Scientist: The target is a bacterial NTP pyrophosphohydrolase MazG putative catalytic core domain-containing protein: MDLVQLQKIVYQNKIEKGFNVTDIYQEFCLIQGELSEACEAYRKKKDDLGEELADVAIYLIGLSEILGINLEEEIMKKIEKNEKRIYENRDGVLVKVKE

The starting design is an antibody Fv: VH: QVQLVQSGAEVKKPGASVKVSCKAFGYIFTDHRIHWVRQAPGQGLEWVGWIVPITGNTNYAQKFQGRVTMTRDTSISTAYMELSRLRSDDTAVYYCARNDSEQNALDIWGQGTMVTVSS VL: DIQMTQSPSSVSASVGDRVTIACRASESVLSMLNWYQQRPGKAPQLLIYAASKLHSGVPSRFSGSGSGTDFTLTINSLQPEDFATYYCQQSFSSSSTFGGGTKLEIK

Modelled complex:
């Protein structure tokens, strides 16, 4: 199963459950909430971290379908772009300084 | 009432371009994709492509790649399809249709625009 | 592209008959299969979405079934207004496709 197929399956599940497929800002808020849940699962050493990370991914995949974005293509383009990018370390965080 | 209203019939010569408009009424234009579907005289339905109005993202049938451009103007709730390098087998009725996000199906169709390509 | 094959290409039937139209996908489209009715000189109209769900206002004599690659549209007790051309459409792929159509004619 490829990511293109996952986009369709995730979207279909959203419609079947009556979830939002039109309010884009609502989807961004839901993604932020799921990311917070994943961070808390890690911090509290919960056994469900994998499930929480899957929730984050599922929301991102669904949003990509809503927006008509081929996420697999975008990821592959970005990986190639990142291989050519130059970074420097600023206060323990890598910061892009050249493309 | 929810409806899609298309621009009027066009007669073009081979090699020309045509731009068909599709104005949406009665719903939030940016909530749903617009598909374009054509039908040659006496023939079946042929999918041309879609546009996502909120982003402008498009996807075209391979047959039309390089000859079709779909755009939109969200300020007037209008989608456009432009087909270039016209030839006689492009003669067809061109429909715009709303893909309802919750049904994932084409639930509202425009009236169609006849495009005739002849010498 | 996912190829959609409809059969038969035409069918003759009488008012009151039961008619079944088949649609086959070249690969699985799950349940992402829609049916449309097109009366002569008119734009198509949605009948069935998600393989089996009736669009609002569509009479209950229409039903859809199937999943994966094999789908059917059934019309129970044909009415005069049902003589039209019927199309299936897969909405699974980013590049949607239609079947070739089935013309339902009065006998």
């Amino acid at each position: 199963m490829d990511l293109v197929q996952l986009q369709k399956i995730v979207y279909q599940n959203k419609i079947e459950k009556g979830f939002n497929v039109t309010d884009i800002y609502q989807e961004f808020c839901l993604i932020q909430g799921e990311l917070s849940e994943a961070c808390e699962a890690y911090r509290k050493k919960k056994d469900d971290l994998g499930e929480e990370l899957a929730d984050v991914a599922i929301y991102l995949i669904g949003l990509s379908e809503i927006l008509g974005i081929n996420l697999e293509e975008e990821i592959m383009k970005k990986i190639e772009k990142n291989e050519k990018r130059i970074y420097e370390n600023r206060d323990g965080v890598l910061v892009k300084v050249k493309e | 009432q929810v409806q899609l209203v298309q621009s009027g019939a066009e007669v073009k010569k081979p090699g020309a371009s045509v731009k068909v408009s599709c104005k949406a009424f009665g719903y939030i234009f940016t909530d749903h994709r617009i598909h374009w579907v054509r039908q040659a005289p006496g023939q079946g339905l042929e999918w041309v492509g879609w546009i996502v109005p909120i982003t402008g993202n498009t996807n075209y049938a391979q047959k039309f790649q390089g000859r079709v451009t779909m755009t939109r103007d969200t300020s007037i709730s209008t989608a456009y399809m432009e087909l270039s390098r016209l030839r006689s087998d492009d003669t067809a009725v061109y429909y715009c249709a709303r893909n309802d996000s919750e049904q994932n199906a084409l639930d509202i169709w425009g009236q169609g625009t006849m495009v005739t390509v002849s010498s | 592209d996912i190829q959609m094959t409809q059969s038969p290409s035409s069918v003759s039937a009488s008012v009151g008959d039961r008619v079944t139209i088949a649609c086959r996908a070249s690969e699985s489209v799950l349940s992402m299969l829609n049916w449309y009715q097109q009366r002569p000189g008119k734009a198509p109209q949605l009948l069935i979405y998600a393989a089996s769900k009736l669009h609002s206002g569509v009479p209950s004599r229409f039903s859809g079934s199937g999943s994966g690659t094999d789908f059917t549209l059934t019309i129970n007790s044909l009415q005069p207004e049902d003589f039209a051309t019927y199309y299936c459409q897969q909405s699974f792929s980013s590049s949607s496709t239609f079947g070739g159509g089935t013309k339902l004619e009065i006998k």

How does it sit?

Colleague: All structures and binding effects here are computed, not measured. Numbering runs sequentially along each chain. Heavy D31 rests against target T22. Heavy R33 forms a salt bridge and a backbone hydrogen bond with target E65, though it lies near the like charge of target K8. In CDR-H2, heavy W50 covers target G68, heavy V52 and T55 lean on target L67, and heavy T55 and N57 hydrogen-bond to that leucine's backbone. The backbone of heavy S101 bonds to target Y11, while light M32 and F92 meet target Q12 and K8, respectively.

Scientist: In the first round, does heavy D31→L make the antibody attach better?

Colleague: No, it is predicted to attach far less well. The aspartate in CDR-H1 lies against target T22, and the leucine variant has no reliable pose. A short, polar side chain may suit that target loop better than a greasy one.

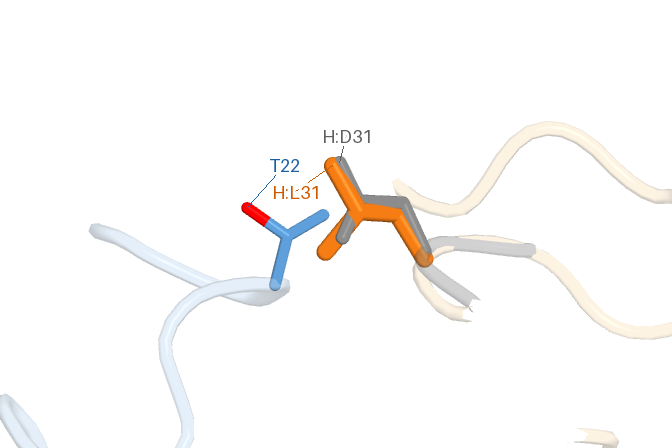
Heavy D31→L laid onto the earlier pose beside target T22, with the old side chain gray, the new one orange and the target blue. The close-ups each come from a single predicted structure, whose polar contacts are dashed; the text counts only contacts that most of the models share.

Scientist: How do heavy Q103→R, heavy N104→L and light F92→Y change affinity?

Colleague: They are predicted to lower it. Beforehand, heavy Q103 has no stable contact, heavy N104 grazes target I15, and light F92 lies against target K8. The variant cannot be placed with confidence, so the added charge, lost amide and new hydroxyl all remain suspects.

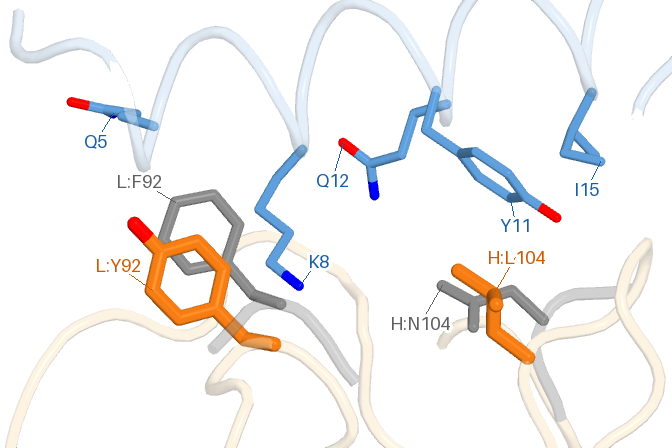
Light F92→Y and heavy N104→L with target Q5, K8, Y11, Q12 and I15.

Scientist: Is heavy D31→I with heavy S101→G and light F92→L an upgrade or a downgrade?

Colleague: A large predicted downgrade. The original residues touch target T22, Y11 and K8, respectively, and no dependable pose emerges without them. A hydrophobic residue at heavy 31 again accompanies a loss, but a floppier CDR-H3 or the missing aromatic ring could also contribute.

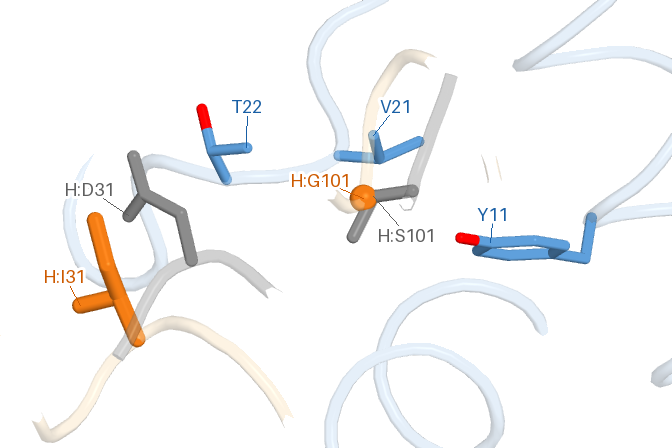
Heavy S101→G and D31→I with target Y11, V21 and T22.

Scientist: Does it attach better after heavy S101→M alone?

Colleague: Yes, modelled binding improves, and this becomes the working design. Methionine keeps the backbone hydrogen bond to target Y11 and adds packing against target Y11 and I66. Its flexible, nonpolar chain probably covers surface that serine cannot reach, outweighing the loss of heavy T55's bond to the target L67 backbone.

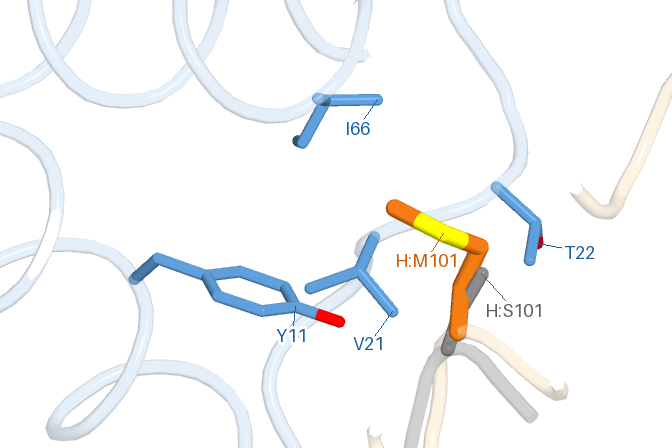
Heavy S101→M with target Y11, V21, T22 and I66.

Scientist: What does heavy H32→A do to affinity?

Colleague: Computed affinity drops sharply. The histidine only brushes target T22, so its contacts don't explain this, and the alanine variant's placement is uncertain. The ring may support CDR-H1, positioning heavy D31 and R33 on either side.

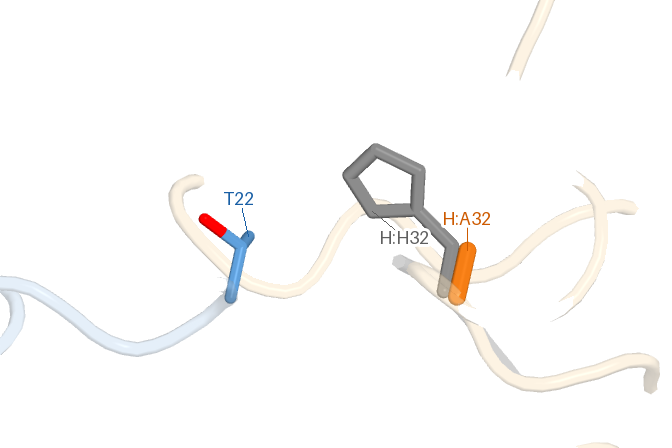
Heavy H32→A with target T22.

Scientist: Upgrade or downgrade for heavy D100→N, heavy Q103→I and light S94→N?

Colleague: A predicted upgrade, and all three carry forward. Heavy 100 goes from no lasting contact to a slight touch on target Y11. Heavy 103 still skims target I15, and light 94 still hydrogen-bonds to target K8. Such small shifts explain little. Removing a charge or adding hydrophobic surface in CDR-H3 might help, but this round separates neither.

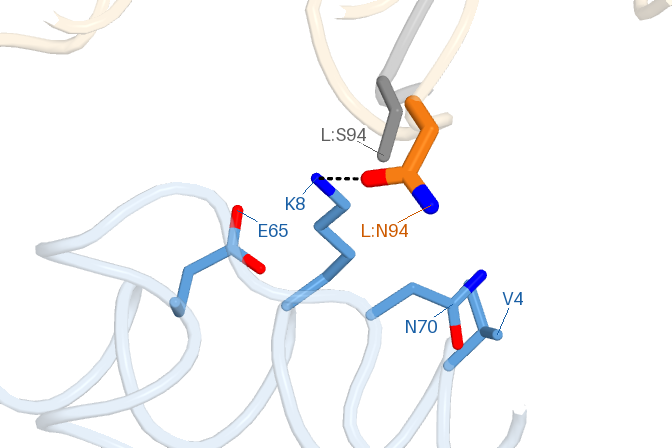
Light S94→N with target V4, K8, E65 and N70.

Scientist: Is attachment better with heavy V52→L, heavy N57→R and light S93→D?

Colleague: No, it is expected to be weaker. Heavy 52 still meets target L67, and light 93 still grazes target K8. Heavy 57 trades its bond to the target L67 backbone for packing on target I69 and a salt bridge with target E74, while heavy T55 stops resting on target L67. The new salt bridge may not repay a looser fit around that leucine.

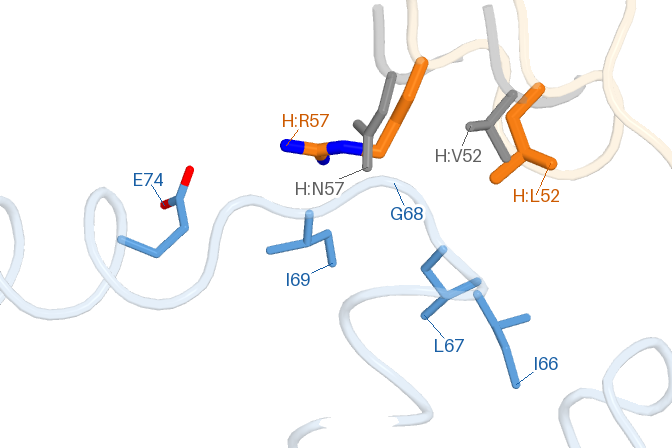
Heavy N57→R and V52→L with target I66, L67, G68, I69 and E74.

Scientist: How does affinity respond to heavy M101→N, heavy N104→I and light N94→E?

Colleague: It falls steeply in the prediction. In the working design, heavy M101 and N104 both press against target Y11, and light N94 bonds to target K8. The variant has no trustworthy pose. Losing methionine's nonpolar reach is a plausible cause, though the other mutations may share the blame.

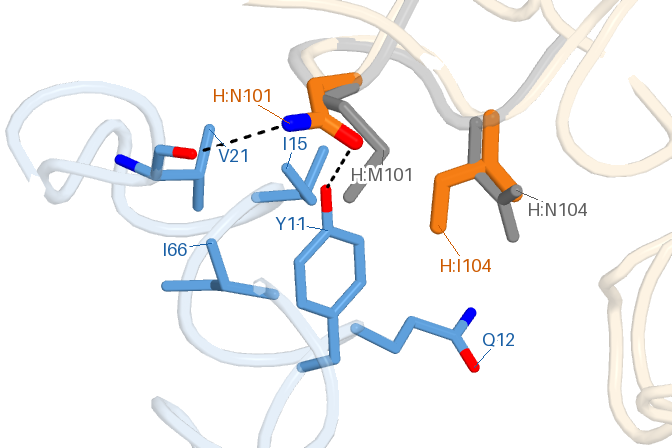
Heavy M101→N and N104→I with target Y11, Q12, I15, V21 and I66.

Scientist: Is heavy N104→V by itself a step up or down?

Colleague: A step down in modelled binding. Valine sits against target Y11 as asparagine does, so the contacts offer no clear reason. Leucine and isoleucine here also appear in losing variants, which suggests that the polar amide suits this part of CDR-H3 better than a branched hydrocarbon.

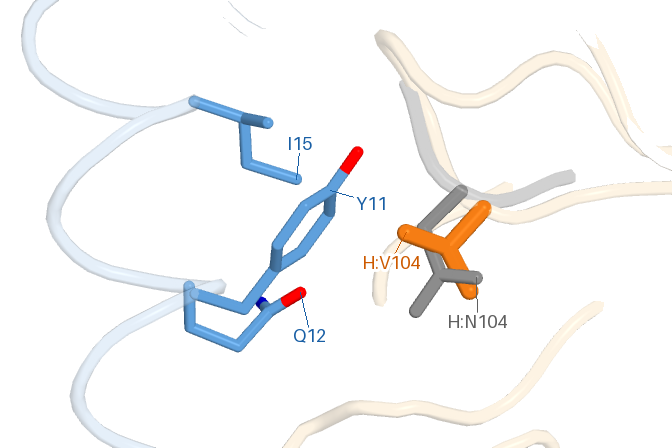
Heavy N104→V with target Y11, Q12 and I15.

Scientist: Does light N94→S make it hold on better?

Colleague: No, predicted binding is about as before, and asparagine stays. Both small polar residues hydrogen-bond to target K8. Since this reverses one of the three mutations adopted together, their gain more likely comes from heavy D100→N, heavy Q103→I or both.

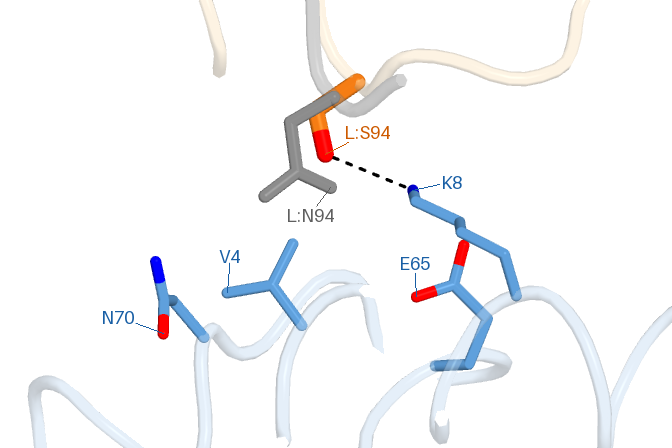
Light N94→S with target V4, K8, E65 and N70.

Scientist: How does light S91→T change affinity?

Colleague: It raises computed affinity and joins the working design. Serine has no consistent target contact, and threonine only just reaches target K8. Elsewhere, heavy N57 gains packing and a backbone hydrogen bond with target G68. The extra methyl group in CDR-L3 may act indirectly, adjusting how both chains sit.

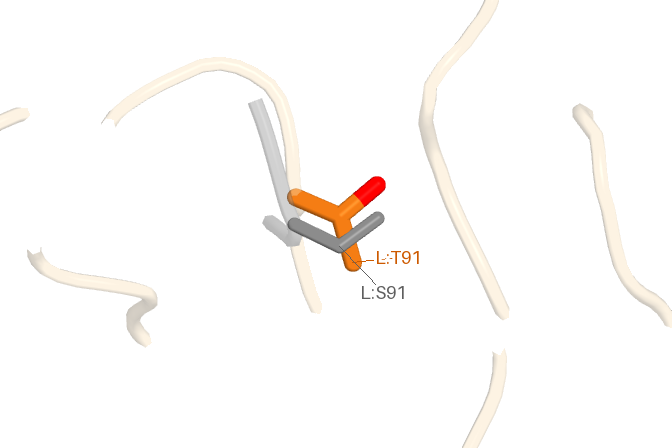
Light S91→T, with no target residue near enough to be drawn.

Scientist: Are heavy R33→W, heavy M101→K and light M32→L an upgrade or a downgrade?

Colleague: A severe downgrade, as modelled. Heavy 33 gives up its salt bridge and hydrogen bond with target E65, instead bonding to the target I66 backbone and lying on target G68. Heavy 101 keeps its backbone bond to target Y11 and adds a bond to the target V21 backbone, but stops packing against the tyrosine. Light 32 retains target Q12 and loses target K8. The new contacts apparently cannot replace the lost charge pairing and packing, although no single mutation is isolated.

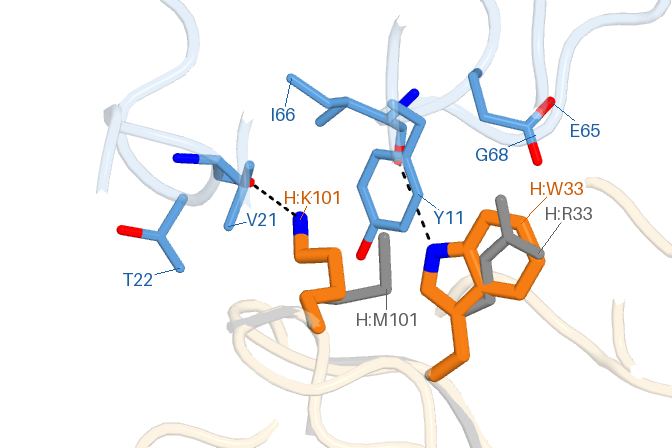
Heavy M101→K and R33→W with target Y11, V21, T22, E65, I66 and G68.

Scientist: Does it attach better after heavy I103→V?

Colleague: No, the prediction is much the same, so isoleucine remains. Both side chains merely skim target I15, and isoleucine's extra carbon seems to add little there.

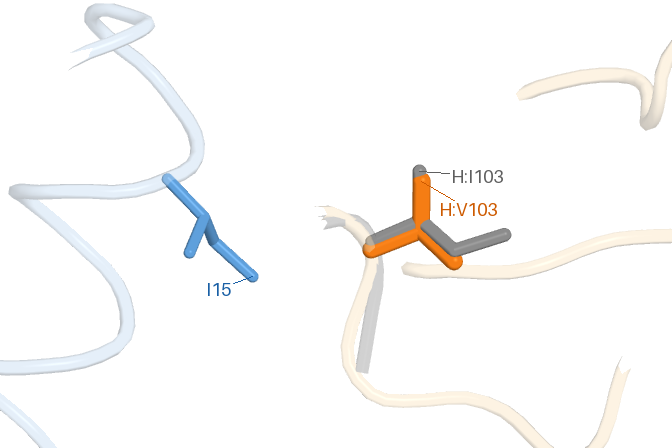
Heavy I103→V with target I15.

Scientist: What happens to affinity with heavy M101→W?

Colleague: It is predicted to fall a long way. Tryptophan preserves the backbone bond and packing with target Y11 and also reaches target V21, E65 and I66, so lost contact is no explanation. The rigid double ring may crowd the site or shield target E65 from water. Touching more residues need not mean fitting better.

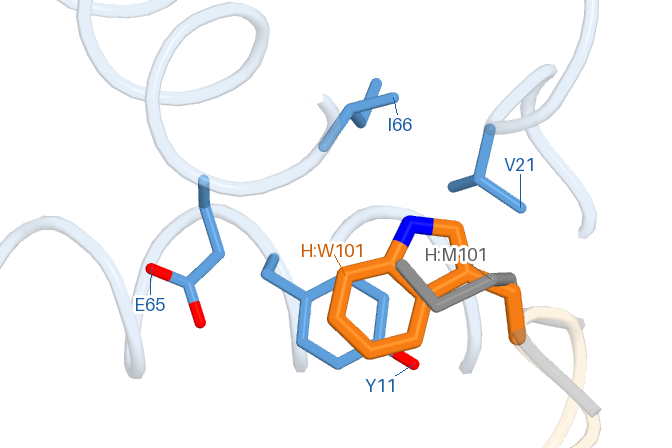
Heavy M101→W with target Y11, V21, E65 and I66.

Scientist: Is the variant with heavy R33→F, N57→L and I103→W a step up or down?

Colleague: A big step down in predicted binding, with no convincing pose. Phenylalanine cannot form arginine's salt bridge to target E65, and leucine lacks the amide suited to bonding with the backbone of target L67 and G68. Tryptophan adds bulk where isoleucine just brushes target I15. Any of these could contribute.

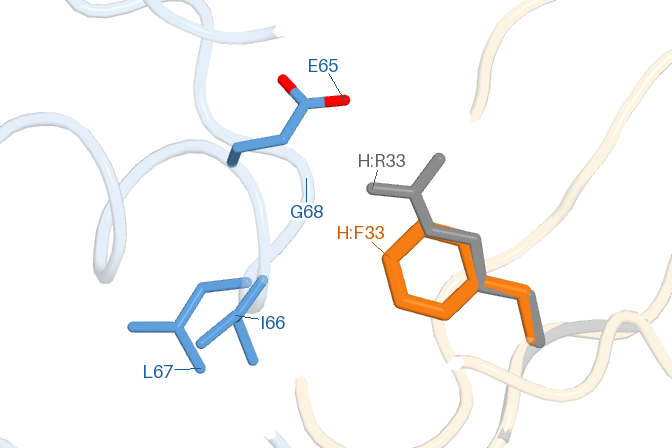
Heavy R33→F laid onto the earlier pose, with target E65, I66, L67 and G68.

Scientist: Which design ranks highest overall?

Colleague: The one carrying heavy D100→N, S101→M and Q103→I with light S91→T and S94→N. Its predicted binding is far better than the start's, and its interface is modelled with confidence. Its sequence is: VH: QVQLVQSGAEVKKPGASVKVSCKAFGYIFTDHRIHWVRQAPGQGLEWVGWIVPITGNTNYAQKFQGRVTMTRDTSISTAYMELSRLRSDDTAVYYCARNNMEINALDIWGQGTMVTVSS VL: DIQMTQSPSSVSASVGDRVTIACRASESVLSMLNWYQQRPGKAPQLLIYAASKLHSGVPSRFSGSGSGTDFTLTINSLQPEDFATYYCQQTFSNSSTFGGGTKLEIK

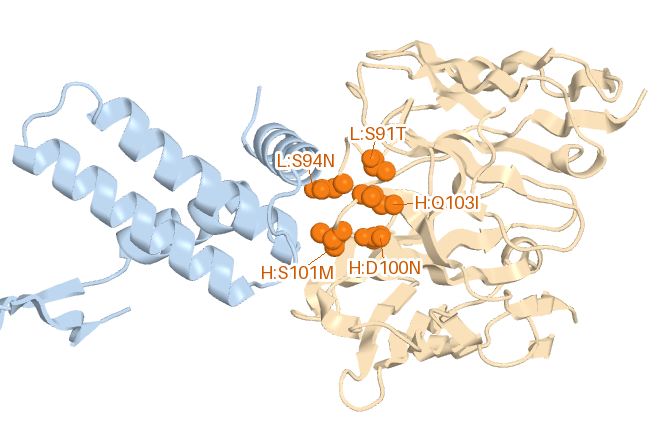
The whole final complex, with the target pale blue, the antibody pale orange and side chains that differ from the start as orange spheres.

Scientist: So what does this target want from a binder?

Colleague: At target Y11, the predictions favor a flexible, nonpolar methionine at heavy 101 and an asparagine at heavy 104. Along target E65 to G68, they favor arginine at heavy 33 for the salt bridge, heavy W50 and V52 for packing, and polar heavy T55 and N57 for backbone hydrogen bonds, though none of these is varied alone. Near target T22, they favor keeping heavy D31 and H32.

On the light chain, hydrophobic L30, M32 and F92 cover the target helix from Q5 to Q12. Threonine is preferred to serine at light 91, and either asparagine or serine at light 94 serves target K8. Heavy 103 similarly accepts isoleucine or valine.

The predictions argue against tryptophan at heavy 101, alanine at heavy 32 and branched hydrophobic residues at heavy 31 or 104. More tentatively, they discourage trading heavy R33's charge for an aromatic ring.